Biochemist: The target is a lipocalin-like domain-containing protein from Ectothiorhodospira mobilis, with this sequence: MPLLGCLSGCGPEAPLPHLGIWEVTRVVATEEGEEEADRKDALVGQRAVYTRHMAHFESMQCLRPQYTREPMPAGAGEPAVAGVEQAGSLQERIIISCRGKTLPPEQGGMLYLRDRDTLLMTWEGGILYLQRRSQGPSASY

The starting design is a 75-residue minibinder: QDDDEKKYEEARRKLMRALSKRKSDEAKILKKIATKLFKKPPASEEYKDFLHALKELLEYSGDNNADIRRILDEL

Predicted structure:
Amino acid sequence: MPLLGCLSGCGPEAPLPHLGIWEVTRVVATEEGEEEADRKDALVGQRAVYTRHMAHFESMQCLRPQYTREPMPAGAGEPAVAGVEQAGSLQERIIISCRGKTLPPEQGGMLYLRDRDTLLMTWEGGILYLQRRSQGPSASY
Amino acid sequence: QDDDEKKYEEARRKLMRALSKRKSDEAKILKKIATKLFKKPPASEEYKDFLHALKELLEYSGDNNADIRRILDEL
Repeated sequence: MPLLGCLSGCGPEAPLPHLGIWEVTRVVATEEGEEEADRKDALVGQRAVYTRHMAHFESMQCLRPQYTREPMPAGAGEPAVAGVEQAGSLQERIIISCRGKTLPPEQGGMLYLRDRDTLLMTWEGGILYLQRRSQGPSASY
Repeated sequence: QDDDEKKYEEARRKLMRALSKRKSDEAKILKKIATKLFKKPPASEEYKDFLHALKELLEYSGDNNADIRRILDEL
């Protein structure tokens, strides 16, 4: 009799592709005011940290975060990233919840994964482009 | 006991000294997070969560962190 148990994906916790240390390399303001764009440019060089036990960026800090991966919506895209040059290349989004509450997207609760080394994050009226600087303990994603 | 408190304070000082000697960007992040850890009461759940998160973050660093990991195990 063949074994009917689940063997695919029955290993350790499924990989989370966004885990790592990331650096803001570019900011695109979504508001029309140029002064708001200048204020956001001060974020270039700041680091975001996502691990299984912590999410951290600027004023946002969450111990024991919960991450939910979702494919990008077909066709329409996410309004928050509409018009961003790379929006059509986004592969999935990651929703961050902290202590059972979903963090607001404008406070870093929504990440968009373009590829292994590039994230976009909505943050206080802008879109942050982040480049990976370090990977999680398991290099496979 | 008094000896336990002295051991805790020495481990705390050792950690901050070790992190301050490093100039990597990862060490700066570790130091910032460690500073927040030490604002929490050691018996609190938040302290335990911070300590766990800090130990995990060491695994993301490119630096040799054996000394820091050993100090964290004392906390």

Where do they meet?

Structural biologist: Every structure and binding outcome here comes from prediction, not measurement. The binder lays helices 2 and 3 across the target's strands and adjoining loops. On helix 2, D25 and E26 form salt bridges with target R47, while I29 and I33 reach target V49 and M54, respectively. On helix 3, D49 pairs with target R64, F50 lies against target M54, Q61 and L63, and E56 hydrogen-bonds to the target's T51 to H53 loop. Binder Y60 sits among target residues including I21, T51 and P137. Each trial modifies the best design so far, the template, and is compared with it.

Biochemist: What happens with D25->N, E59->D and Y60->A?

Structural biologist: Computed binding goes down sharply, and no reliable complex emerges. The substitutions remove a charge facing target R47, shorten a side chain touching target P137, and delete the broadly contacting tyrosine ring. Losing the ring is a plausible cause, but this trial does not isolate it.

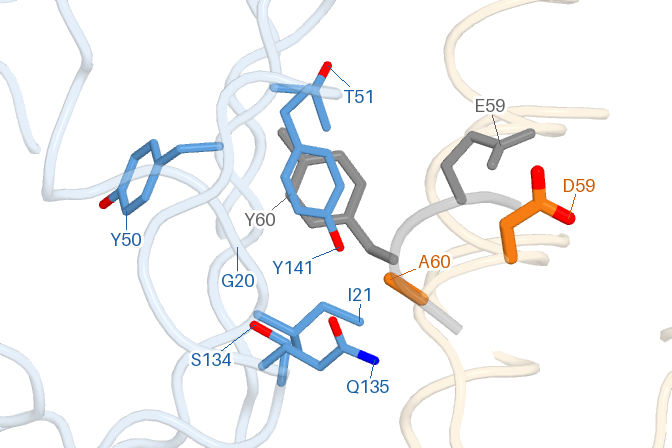
Y60->A and E59->D near target I21, T51 and S134, with old side chains gray, new ones orange and target residues blue. In every panel, a dashed line is a polar contact in that particular model; the text goes by what most predictions agree on, which may be fewer bonds.

Biochemist: And L57->V, on helix 3?

Structural biologist: It ranks better and becomes the template. Leucine rests against target I21, whereas valine only grazes I21, V49 and T51. Binder E46 gains contact with target L63, while contacts including binder F50 with target M54 disappear. The smaller side chain may let the helix settle differently, though the contacts give no clear explanation.

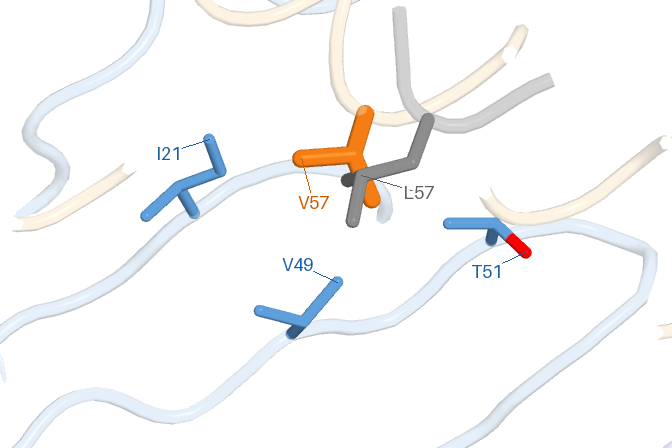
L57->V beside target I21, V49 and T51.

Biochemist: How do D49->Y, F50->W and E56->D fare together?

Structural biologist: Predicted binding is reduced. Binder Y49 trades the salt bridge to target R64 for a hydrogen bond, and W50 adds contact with target M54. Binder D56 still hydrogen-bonds to target T51 and H53 but loses the backbone of R52 and H53, probably because aspartate is shorter. Either loss could matter.

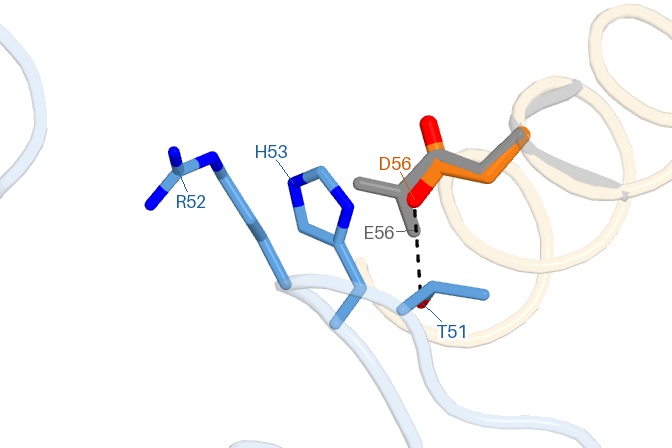
E56->D beside target T51, R52 and H53.

Biochemist: What about A53->S, E56->K and S61->R?

Structural biologist: The combination ranks far worse, with no dependable placement of the binder. In the template, A53 touches target M54 and S61 skims target I21. Both change character, while lysine replaces the carboxylate that accepts hydrogen bonds from the target loop. Their separate effects are unresolved.

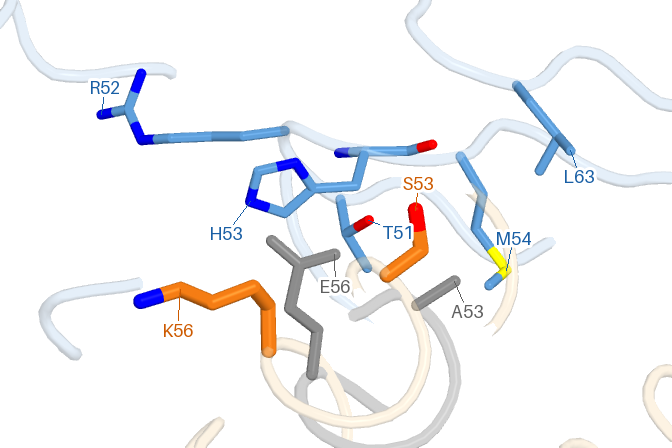
E56->K and A53->S near target T51, R52, H53 and M54.

Biochemist: What does D25->A do alone?

Structural biologist: It is predicted to be tolerated, ranking about the same, so the template stays. Alanine still touches target R47 but cannot form the salt bridge, suggesting that this charge pair contributes little.

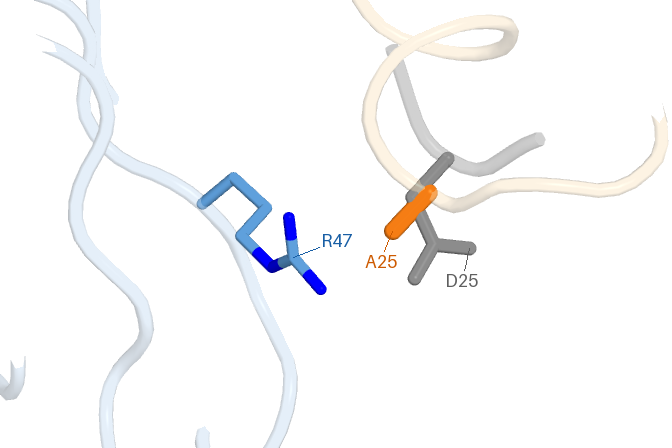
D25->A beside target R47.

Biochemist: And E56->H?

Structural biologist: That is expected to hurt badly, and the binding arrangement becomes uncertain. Glutamate hydrogen-bonds to target T51 and H53 and to the backbone of R52 and H53. Histidine can form hydrogen bonds too, but its ring presumably cannot reproduce the carboxylate's geometry or charge.

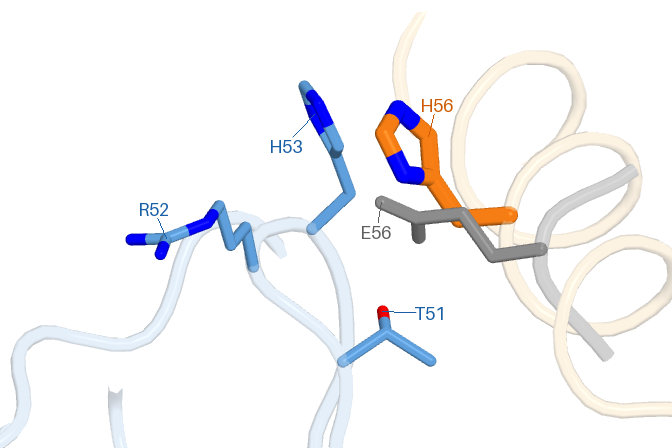
E56->H at target T51, R52 and H53.

Biochemist: How does E56->R compare with the template?

Structural biologist: It ranks far worse and yields no trustworthy complex. Arginine is a positively charged hydrogen-bond donor, a likely mismatch for a target loop whose backbone amides need an acceptor such as glutamate.

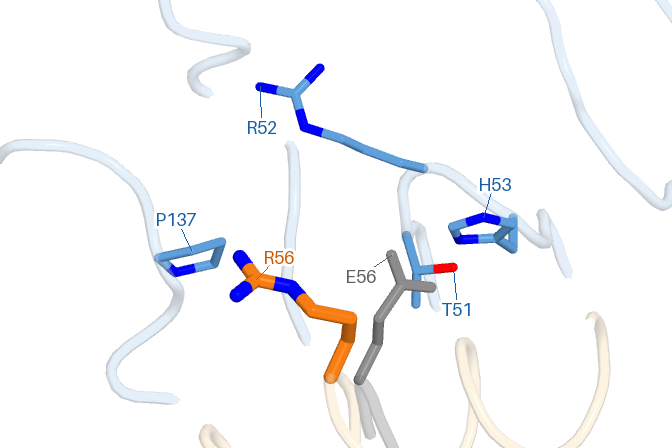
E56->R laid onto the template's pose, near target T51, R52, H53 and P137.

Biochemist: What follows from V57->R?

Structural biologist: Predicted binding is greatly reduced, with no convincing docking. Valine sits close to target I21, V49 and T51, a largely nonpolar patch. A long, charged side chain probably crowds that space and is costly to bury.

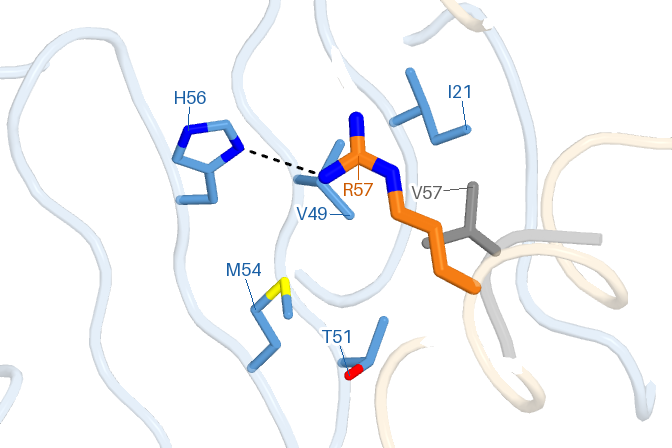
V57->R among target I21, V49, T51, M54 and H56.

Biochemist: And V57->G?

Structural biologist: Glycine is predicted to be very damaging, leaving the binder's position unresolved. It removes the side chain that brushes the same target patch and may also destabilize helix 3. Taken with leucine and arginine, this suggests that the position prefers a compact hydrophobic group.

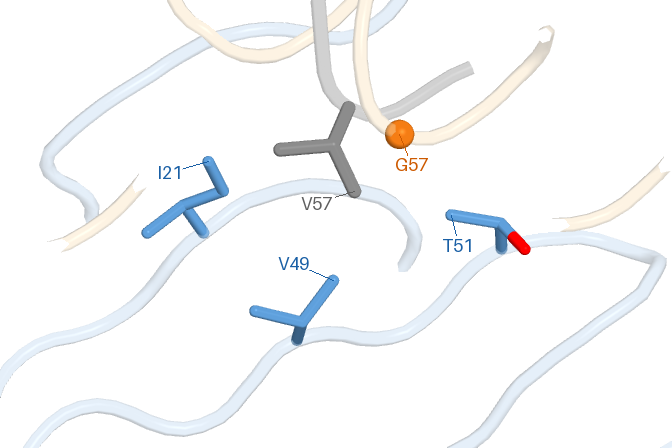
V57->G opposite target I21, V49 and T51.

Biochemist: What happens with D25->Q?

Structural biologist: Predicted binding is essentially unchanged, and the template keeps D25. Glutamine stays against target R47 without the salt bridge. As with alanine, the negative charge here appears dispensable.

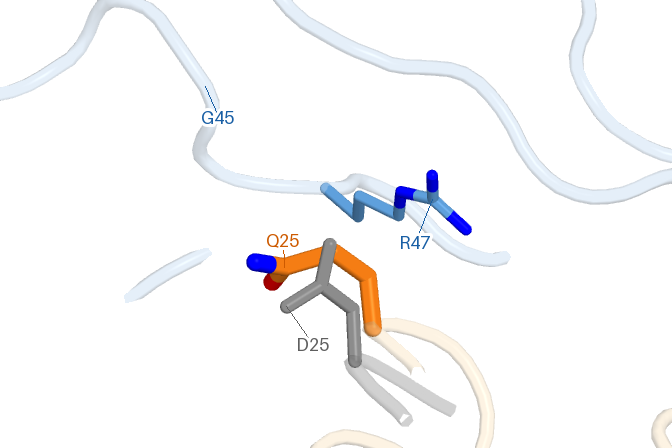
D25->Q near target G45 and R47.

Biochemist: How about E56->K, V57->L and Y60->F?

Structural biologist: Computed binding goes down steeply, and no arrangement is credible enough to read contacts from. Lysine reverses the charge facing the target's T51 loop, leucine undoes the earlier gain, and phenylalanine removes the tyrosine hydroxyl. The single substitutions at binder position 56 make lysine a suspect, but phenylalanine's own effect remains unknown.

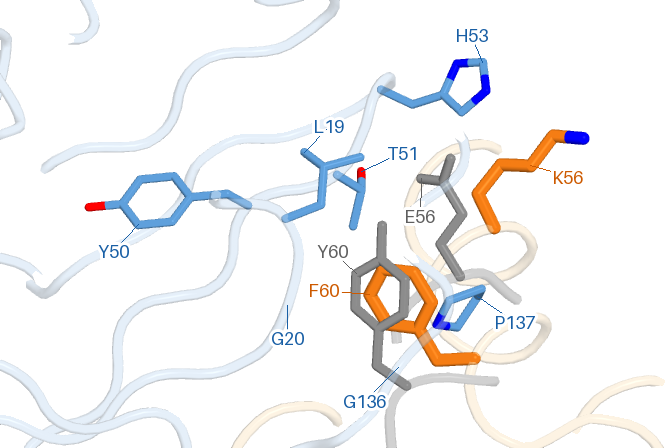
Y60->F and E56->K near target G20, T51, H53 and P137.

Biochemist: And D49->M, E56->Q and Y60->K?

Structural biologist: Together they are expected to hurt severely, and the model cannot place the binder reliably. Methionine cannot form the salt bridge to target R64, glutamine neutralizes the loop-binding carboxylate, and lysine replaces the ring lying against target I21 and P137. Any of these could contribute.

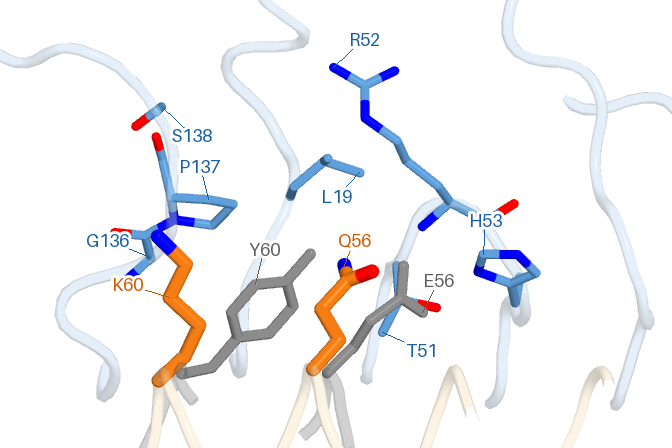
Y60->K and E56->Q laid onto the template's pose, near target T51, H53 and P137.

Biochemist: What do I29->L, E46->D and Y60->E give?

Structural biologist: A design that ranks worse. Binder L29 keeps its contacts with target R47 and V49, and D46 adds salt bridges to target R64 and R99. Binder E60 hydrogen-bonds to target S134 and the G136 backbone, but gives up tyrosine's contacts with G20, I21, T51 and P137. The new polar interactions may not repay that lost packing, although contacts also shift elsewhere.

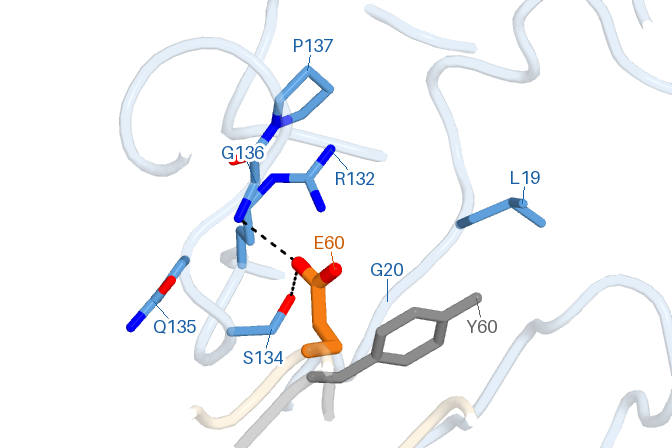
Y60->E near target G20, S134, G136 and P137.

Biochemist: What about D49->W alone?

Structural biologist: Computed binding goes down. Tryptophan lies against target H53 and R64, losing aspartate's salt bridge to R64 and its contact with L63. Binder E45 picks up a salt bridge to target R64, apparently without making up the difference.

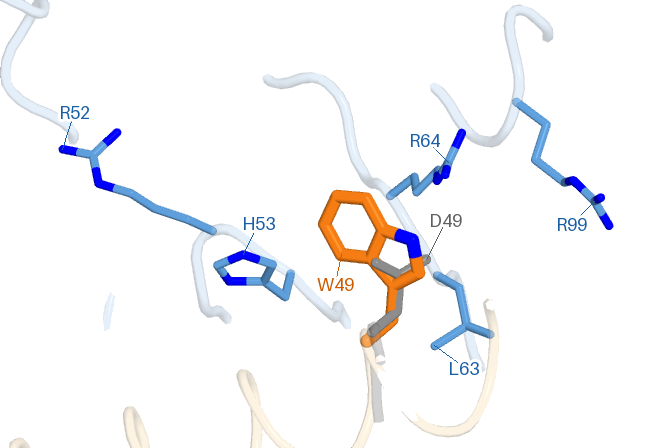
D49->W beside target H53, L63 and R64.

Biochemist: And E26->N, on helix 2?

Structural biologist: Predicted binding is improved, so N26 joins V57 in the template. The salt bridge to target R47 becomes a hydrogen bond, and asparagine also touches target I21. Binder F50 regains target M54, and binder V57 sits more firmly against target I21. A shorter, neutral side chain may permit a closer fit.

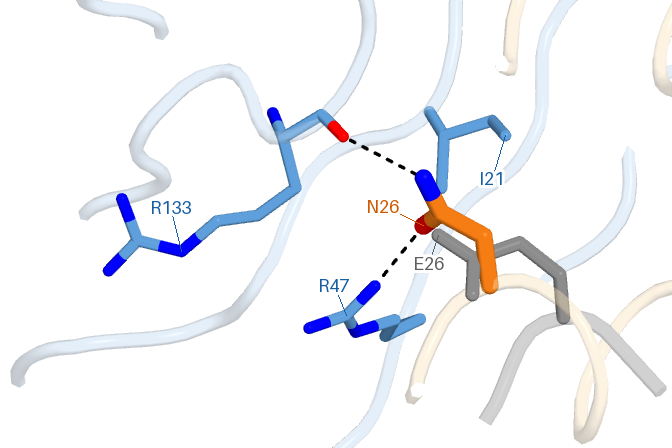
E26->N among target I21, R47 and R133.

Biochemist: How does I29->F fare?

Structural biologist: It ranks worse. In this template isoleucine touches only target V49, while phenylalanine spreads across target I21, R47, A48, V49 and H56. Binder V57 gains target V49, and binder D25 loses its packing against target R47. These contacts do not explain the decline, and touching more residues is no guarantee of a better rank.

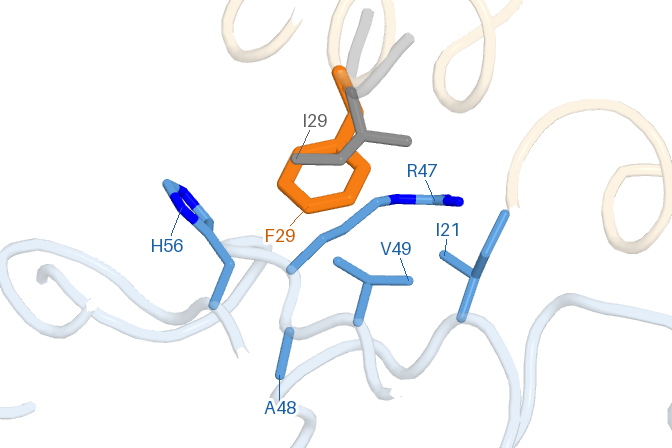
I29->F against target I21, R47, A48, V49 and H56.

Biochemist: What does D49->Q do?

Structural biologist: It is predicted to be damaging. Glutamine preserves the contacts with target L63 and R64 but loses the salt bridge. Alongside the tryptophan result, this suggests that the negative charge itself is useful here.

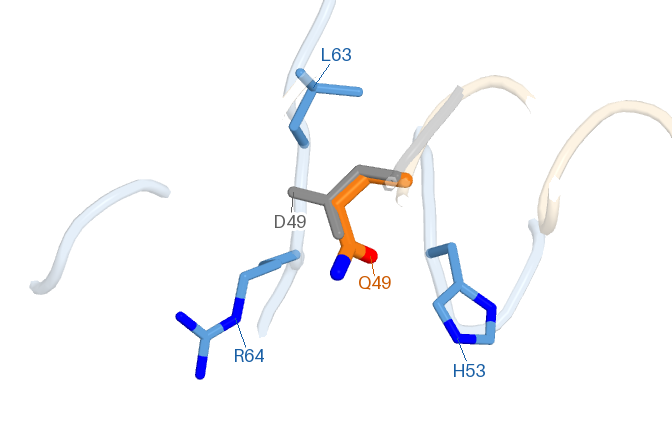
D49->Q near target H53, L63 and R64.

Biochemist: What about I29->F with H52->L and S61->T?

Structural biologist: The combination is predicted to be advantageous, and all three enter the template. Binder F29 again spans the target patch around V49, L52 touches target H53 as histidine does, and T61 grazes target I21 where serine has no stable contact. Binder V57 and Y60 gain target V49, while binder I33 moves from target M54 to H56. Since F29 alone ranks worse, one or both accompanying substitutions evidently matter, perhaps by adjusting how helix 3 sits. Whether F29 helps in their company is unresolved.

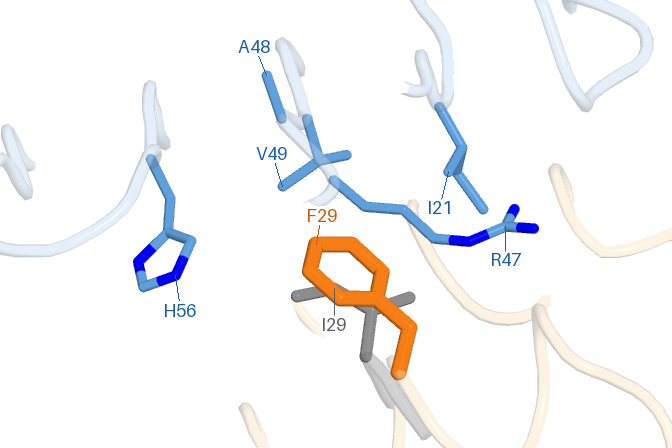
I29->F in the combined variant, with target I21, R47, A48, V49 and H56.

Biochemist: And I33->L, L37->T and K40->S?

Structural biologist: Predicted binding is reduced. Binder L33 keeps target H56 and adds M54. Binder T37 gains a hydrogen bond to target Q61, while S40, in a binder loop, loses lysine's faint contact with that residue. Elsewhere, binder D25 loses its salt bridge, and N26 loses target I21 and a hydrogen bond to the R133 backbone. Helix 2 may shift unfavorably, but no single substitution can be blamed.

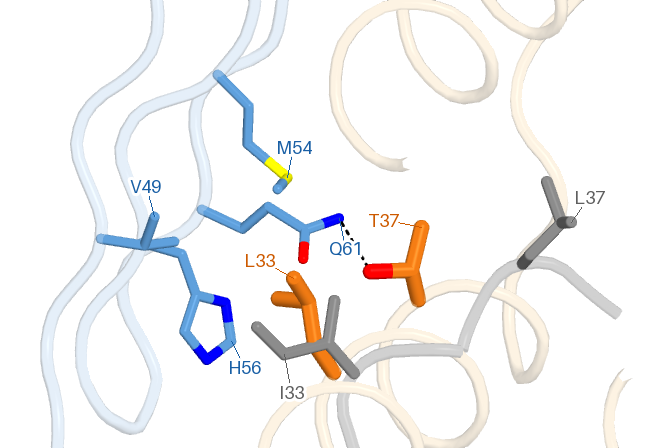
I33->L and L37->T near target V49, M54, H56 and Q61.

Biochemist: Which design ranks best overall?

Structural biologist: The one carrying E26->N, I29->F, H52->L, L57->V and S61->T. It ranks far better than the start and has a confidently predicted interface. Its sequence is: QDDDEKKYEEARRKLMRALSKRKSDNAKFLKKIATKLFKKPPASEEYKDFLLALKEVLEYTGDNNADIRRILDEL

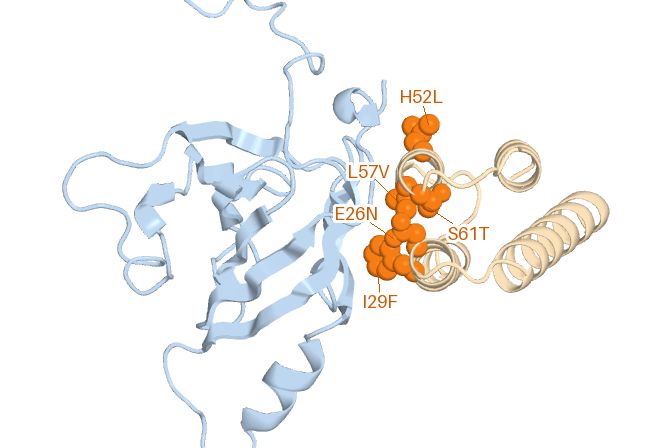
The whole final complex, with the target pale blue, the binder pale orange and side chains that differ from the start as orange spheres.

Biochemist: So what does this target want from a binder?

Structural biologist: The predictions favor a helix 3 with glutamate at 56, accepting hydrogen bonds from the target's T51 to H53 loop, and aspartate at 49, paired with target R64. They favor compact, hydrophobic valine at binder position 57, over target I21 and V49. Tyrosine at 60 and phenylalanine at 50 supply broad packing and look worth keeping, though both are replaced only in combinations.

On helix 2, the predictions prefer asparagine to glutamate at 26, facing target R47, while position 25 tolerates alanine or glutamine. Binder F29, L52 and T61 are supported only as a set. The changes to avoid are histidine or a positive charge at 56, arginine or glycine at 57, loss of the acid at 49 and, less certainly, loss of the ring at 60.